# Nanobody substitutions against an IrrE N-terminal-like domain

The target was a bacterial IrrE N-terminal-like domain-containing protein.

Target sequence: MKQPPPIFDADFGVVDMYSNMWDATFARPPSRRGSIFIRIDLEQDERRFALAREMLSALITSKHGRALGLPDLLLPNLRESAEYFARHLLIPEALLDAYRVNGGKKRGFADRFQIPPQIAAVRWAD

Starting nanobody, numbered sequentially along the chain: QVQLQESGGGLVQAGGSLRLSCAVSGSGVFIYYMDWYRQAPGKQRELVASLSVDGDTEYADSVKGRFTITRDNAKNTVYLQMNSLKPEDTAVYYCHALAVGSPYSVRQYDYWGQGTQVTVSS

Predicted starting complex, target first:
Amino acid sequence: MKQPPPIFDADFGVVDMYSNMWDATFARPPSRRGSIFIRIDLEQDERRFALAREMLSALITSKHGRALGLPDLLLPNLRESAEYFARHLLIPEALLDAYRVNGGKKRGFADRFQIPPQIAAVRWAD
Amino acid sequence: QVQLQESGGGLVQAGGSLRLSCAVSGSGVFIYYMDWYRQAPGKQRELVASLSVDGDTEYADSVKGRFTITRDNAKNTVYLQMNSLKPEDTAVYYCHALAVGSPYSVRQYDYWGQGTQVTVSS
């Protein structure tokens, strides 16, 4: 693995995208840094989830991810894997447990973690 | 699907100038690089100029300072301004696009134009 504080810093950029086809997508051109393309008109909660979701593509196509065999493991079910990755990146199990222990309710969950309500519902049931 | 159509090639005397155009049409993908390549007889195709969606440019050493890649978003057209042309610039010039589609695939697509001949005479 490269020696950056986060694994994302050296392997991809984030670029505004003018598109209404997708909220985000990812590309890694030959011999260049990967880029996550994020639609410019997303709400902040949507942007957070879309960014986190596309980080999986950056990880699996990086030098380290390829060396670990992640493309073979994850590409067959990329949508499920990327959304699962994003939900757990944004709401780690420990923080969800702490939220519940401190009296947190499902209704307030999306706002507390700044994620889209439909994604929060899925994460709550995980 | 993307289609690329080049124009502006031709015969020019050394020291002269030409502007190549590449009209971009089609939908269903997000283009993140537009490039010009060239191929002289008996040589491999080589990158001449590259323009990212962010506006960053890159040039082959042999054309730096003489060639400029630009984009007109309103016309959906990419240009290669070629100044101070030399006989060694003689080649077929190809417009090239790198694109990506759905976020649930890491597939990348490349599209090529048909090529336009540039001939620089002494």

All structures and binding effects here were predicted by computation, and none was measured.

## Candidate 1: P103->E

Binder P103, in CDR3, lay against target W22 and T25. Against the starting design, P103->E won on predicted affinity and became the incumbent.

The glutamate kept the W22 contact and formed a salt bridge with target R53, a charge pairing that probably explained the gain. Binder Y104 also acquired a hydrogen bond to R53, while the backbone hydrogen bond to target T25 passed from binder G101 to S102.

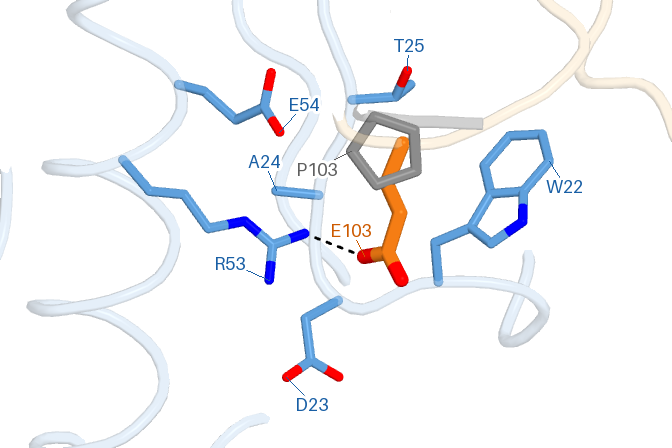
P103->E near target W22, T25 and R53, with the old side chain gray, the new one orange and target residues blue. Here and below, any dashes link polar atoms that lie close in one sampled model; the text follows the consensus of the predictions, so the two can differ.

## Candidate 2: V53->L

Binder V53, in CDR2, touched F37 on a target strand. With this substitution, recognition of the target was predicted to continue essentially unaltered, so valine stayed.

Leucine met the same ring, and its extra carbon apparently found nothing useful to fill.

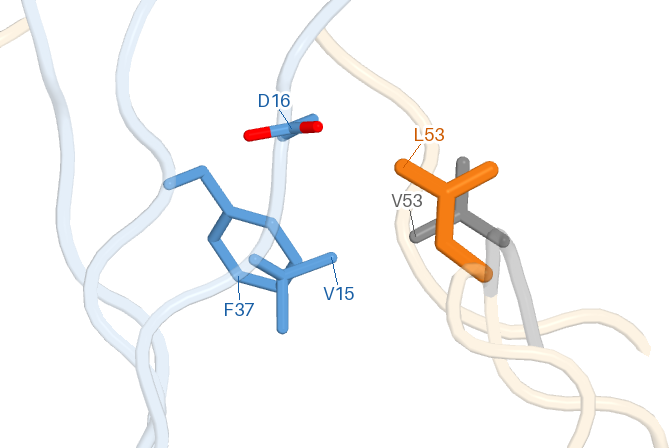
V53->L beside target V15, D16 and F37.

## Candidate 3: Y104->E

Binder Y104, in CDR3, rested on the target's helical residues R53, R79, A82 and E83, and hydrogen-bonded to R53 and E83. The Y104->E variant's predicted engagement with the target faded sharply.

No reliable binding pose emerged. Although two arginines might have welcomed an acid, glutamate gave up the broad aromatic surface and may have been repelled by target E54 and E83.

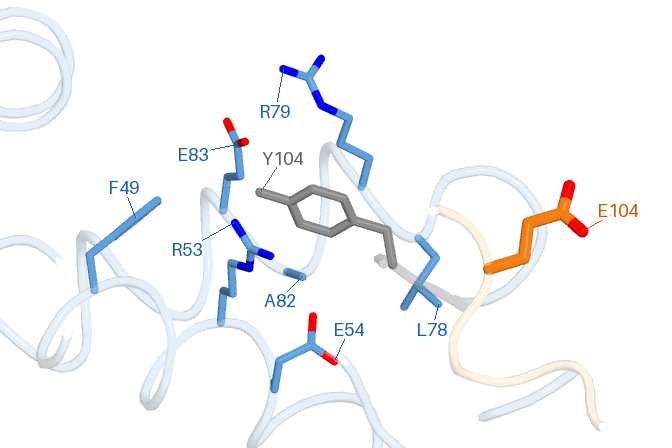
Y104->E laid onto the incumbent's pose, among target R53, E54, R79 and E83.

## Candidate 4: V106->Y

Binder V106, also in CDR3, nestled against the target's helical S57, I60, T61 and L75. With V106->Y, predicted affinity fell far below the incumbent's.

Tyrosine retained T61 and L75 but lost S57 and I60. The ring was probably too bulky to settle where the compact valine had fitted.

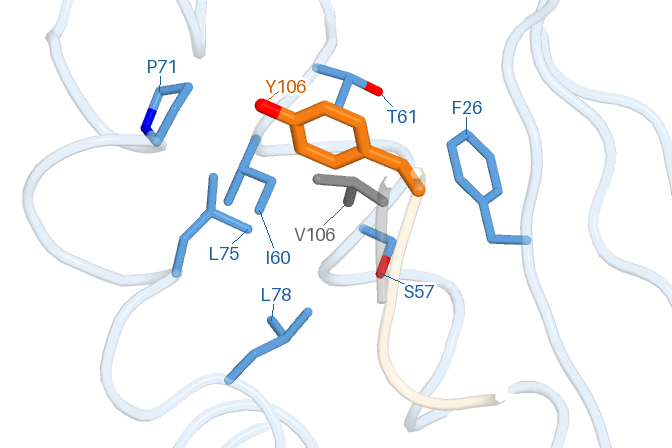
V106->Y among target S57, I60, T61 and L75.

## Candidate 5: S102->L

Binder S102, in CDR3, made a backbone hydrogen bond to target strand residue T25. With S102->L, the binder was expected to bind much less tightly.

Leucine leaned on target M21, its backbone bonded to W22 instead, and the pose shifted. Despite some new contacts, binder F30 lost target W22 and F37, and binder Y32 lost target P29. Accommodating the larger side chain seemed to pull CDR1 out of position.

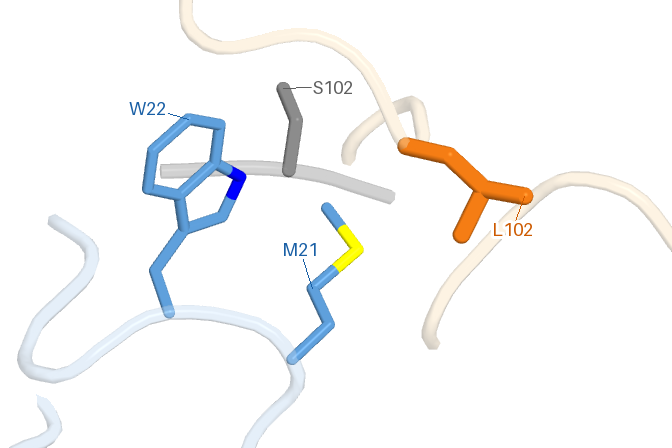
S102->L beside target M21 and W22.

## Candidate 6: V29->P and G101->T

Binder V29, in CDR1, grazed the target's loop residues M21 and W22, while binder G101, in CDR3, only brushed W22. Together, the substitutions weakened the predicted interaction.

Proline made no lasting contact and threonine remained marginal, although binder E103 gained contacts with target T25 and R53. The contacts did not explain the decline. Either substitution could have restricted its loop's backbone unfavorably.

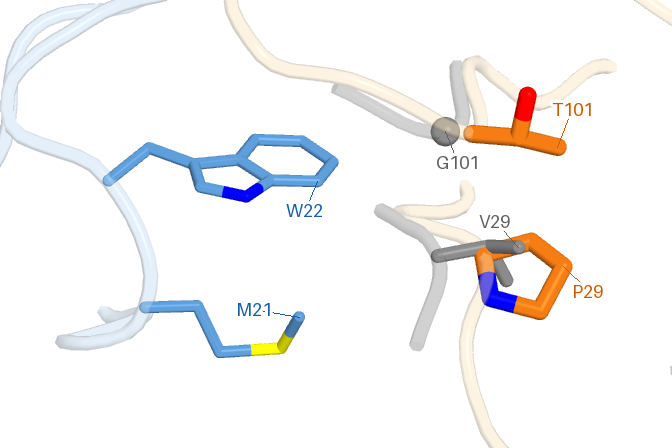
V29->P and G101->T near target M21 and W22.

## Candidate 7: Y32->D and S102->L

Binder Y32, in CDR1, covered target A27, P29 and F37, while binder S102 supplied the backbone bond to target T25. Against the incumbent, this pair lost heavily on predicted affinity.

The binder could not be placed with confidence. Aspartate is a poor match for a nonpolar patch, but S102->L had already been very costly alone, so the effect of Y32->D remained unknown.

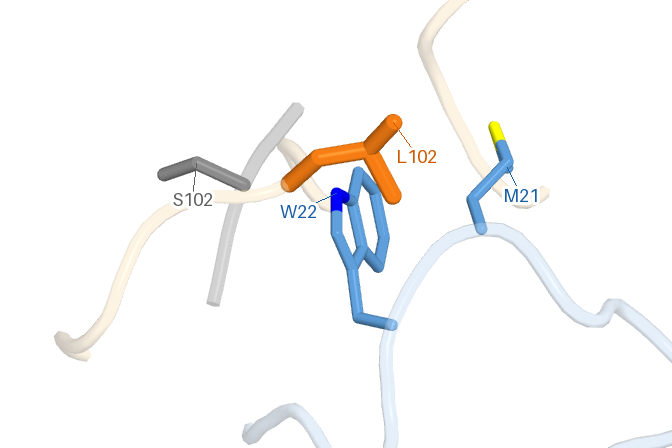
S102->L laid onto the incumbent's pose, near target M21 and W22.

## Candidate 8: Y104->Q

This substitution put glutamine in place of the binder tyrosine that spanned target R53, R79, A82 and E83. Recognition of the target was predicted to deteriorate severely.

Again, no dependable pose was found. Glutamine is neutral and can hydrogen-bond, which suggested that charge alone had not caused the loss with glutamate. The missing ring was the likelier common cause.

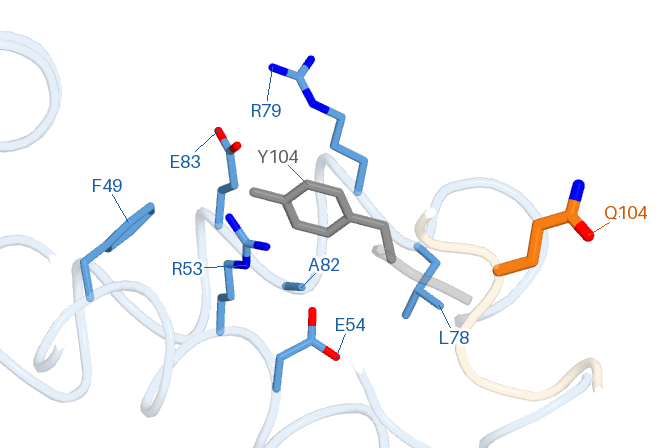
Y104->Q laid onto the incumbent's pose, among target R53, R79, A82 and E83.

## Candidate 9: Y104->T

Threonine offered a hydroxyl on a much shorter side chain than binder Y104, which reached from target R53 to E83. The variant's modelled engagement with the target faded, though less steeply than with glutamate or glutamine.

T104 hydrogen-bonded to target R53 and E54 and touched L78 and R79, but lost A82 and E83. Binder E103 gained a salt bridge with target R79 and a hydrogen bond to the backbone of target D23, but also came close to D23's negative charge. These polar contacts apparently made up only part of the ring's contribution.

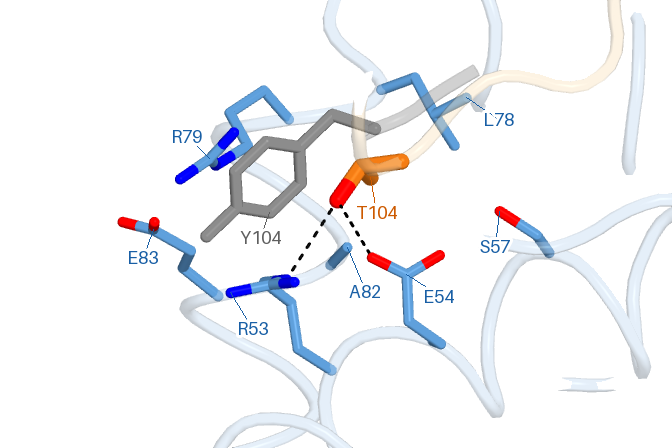
Y104->T among target R53, E54, L78 and R79.

## Candidate 10: S50->N and S52->F

In CDR2, binder S50 scarcely reached target R32, and binder S52 had no consistent partner. With both substitutions, predicted affinity rose above the incumbent's, and both were carried forward.

N50 remained peripheral, whereas F52 lay against target V15, P29, R32 and F37. Binder D56 gained a salt bridge with target R32 and binder L98 reached target P30, while binder D54 lost target V15. Covering a largely nonpolar patch with a ring was a plausible source of the gain, although neither substitution was tried alone.

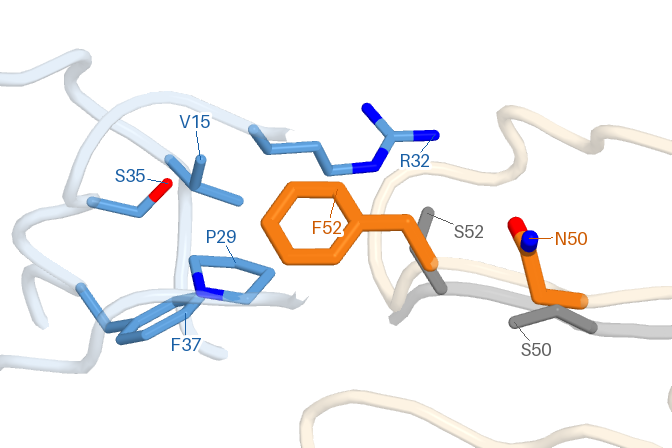
S50->N and S52->F near target V15, P29, R32 and F37.

## Candidate 11: F52->S and E103->P

Binder F52 covered target V15, P29, R32 and F37, and binder E103 touched target W22 and paired with R53. With both returned to their original residues, the binder was expected to bind far less tightly.

Serine had no stable contact, and proline went back to target W22 and T25 without the salt bridge. The hydrogen bonds from binder S102 to target T25 and from binder Y104 to target R53 and E54 also disappeared. N50 was still present and evidently could not offset the two reversions.

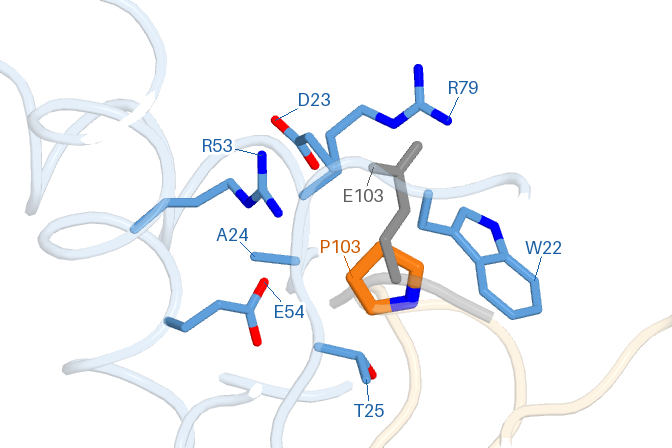
E103->P near target W22, T25 and R53.

## Candidate 12: Y33->F

Binder Y33, in CDR1, sat against target loop residue P30. Removing its hydroxyl left the predicted interaction about the same, and tyrosine was retained.

Phenylalanine touched both P29 and P30 of the target, suggesting that the ring sufficed here.

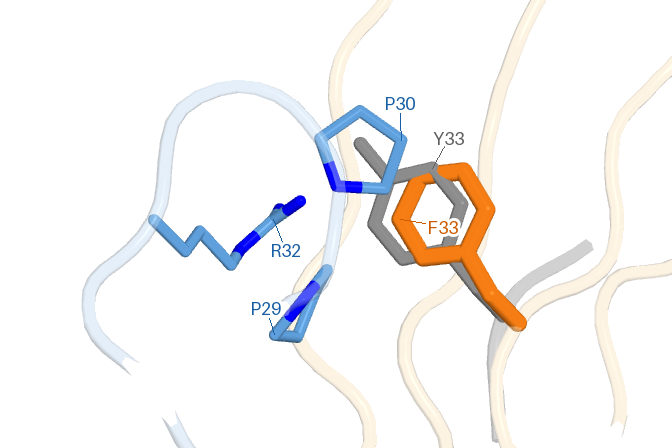
Y33->F beside target P29, P30 and R32.

## Candidate 13: F52->E

Glutamate replaced the binder ring that contacted target V15, P29, R32 and F37. Against the incumbent, F52->E lost on predicted affinity.

E52 formed a salt bridge with R32 but abandoned the three nonpolar partners, and binder D56 lost its own bridge to R32. One charge pair had merely replaced another, so the lost packing probably accounted for the decline.

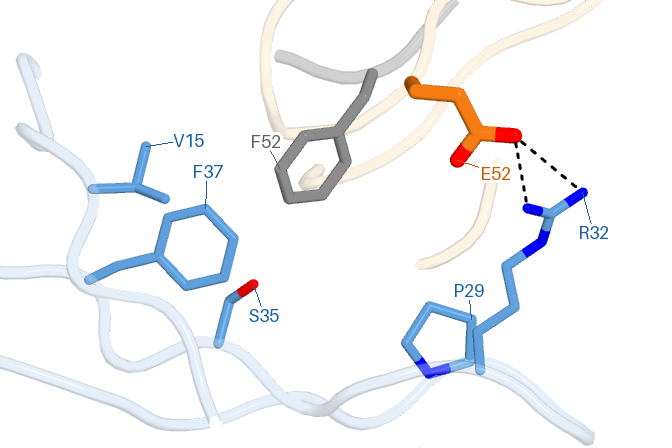
F52->E among target V15, P29, R32 and F37.

## Candidate 14: F30->V

Binder F30, in CDR1, lay against target M17, S19, W22 and F37. With valine there, recognition of the target was predicted to deteriorate greatly.

V30 kept all of these partners except S19, but binder F52 lost target F37, and binder E103 and Y104 each lost a contact with the target's helical surface. The large ring probably both filled this site and steadied the wider interface.

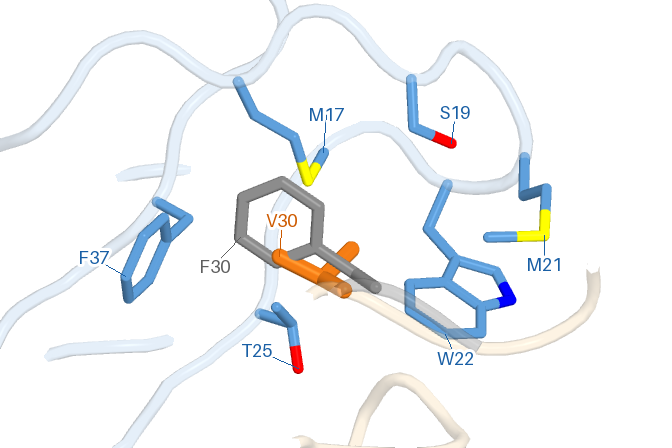
F30->V among target M17, S19, W22 and F37.

## Candidate 15: F52->A and E103->I

These substitutions removed the binder's ring over target V15, P29, R32 and F37, along with its salt bridge to target R53. Predicted engagement with the target faded drastically.

No credible pose remained. Alanine was probably too small for the patch, and isoleucine could not pair with arginine, but their separate costs could not be determined.

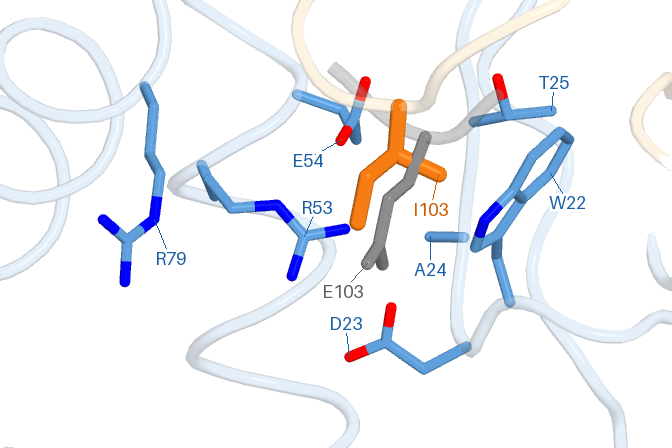
E103->I laid onto the incumbent's pose, near target W22 and R53.

## What the predictions favored

The best design was candidate 10, carrying S50->N, S52->F and P103->E. Its predicted binding was far better than the starting nanobody's, with moderate confidence in the modelled interface.

Final sequence: QVQLQESGGGLVQAGGSLRLSCAVSGSGVFIYYMDWYRQAPGKQRELVANLFVDGDTEYADSVKGRFTITRDNAKNTVYLQMNSLKPEDTAVYYCHALAVGSEYSVRQYDYWGQGTQVTVSS

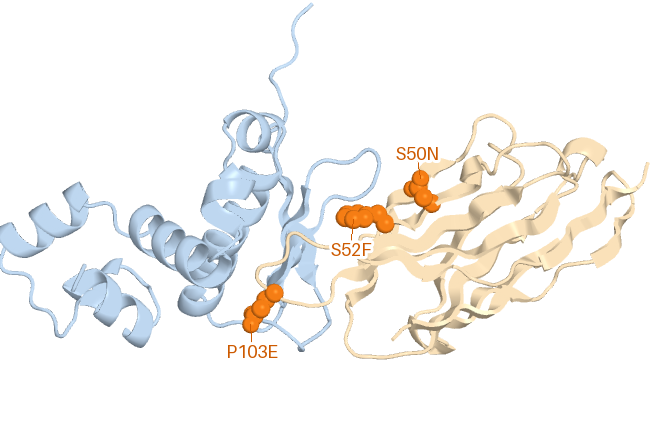
The final complex, with the target pale blue, the binder pale orange and side chains that differ from the start as orange spheres.

Around target F37, the predictions favored large aromatic side chains at binder positions 30 and 52. Binder Y32 covered the same area, though it was never changed alone. Toward the target's helices, they favored an acid at binder position 103 to pair with target R53, tyrosine at 104 for both packing and hydrogen bonds, and compact valine at 106. They also preferred a small serine at binder position 102, whose backbone bonded to target T25.

Conservative changes at binder positions 33 and 53 made little predicted difference. The changes to avoid were added bulk at 102 or 106, smaller replacements for the rings at 30, 52 or 104, and trading broad nonpolar contact for a salt bridge.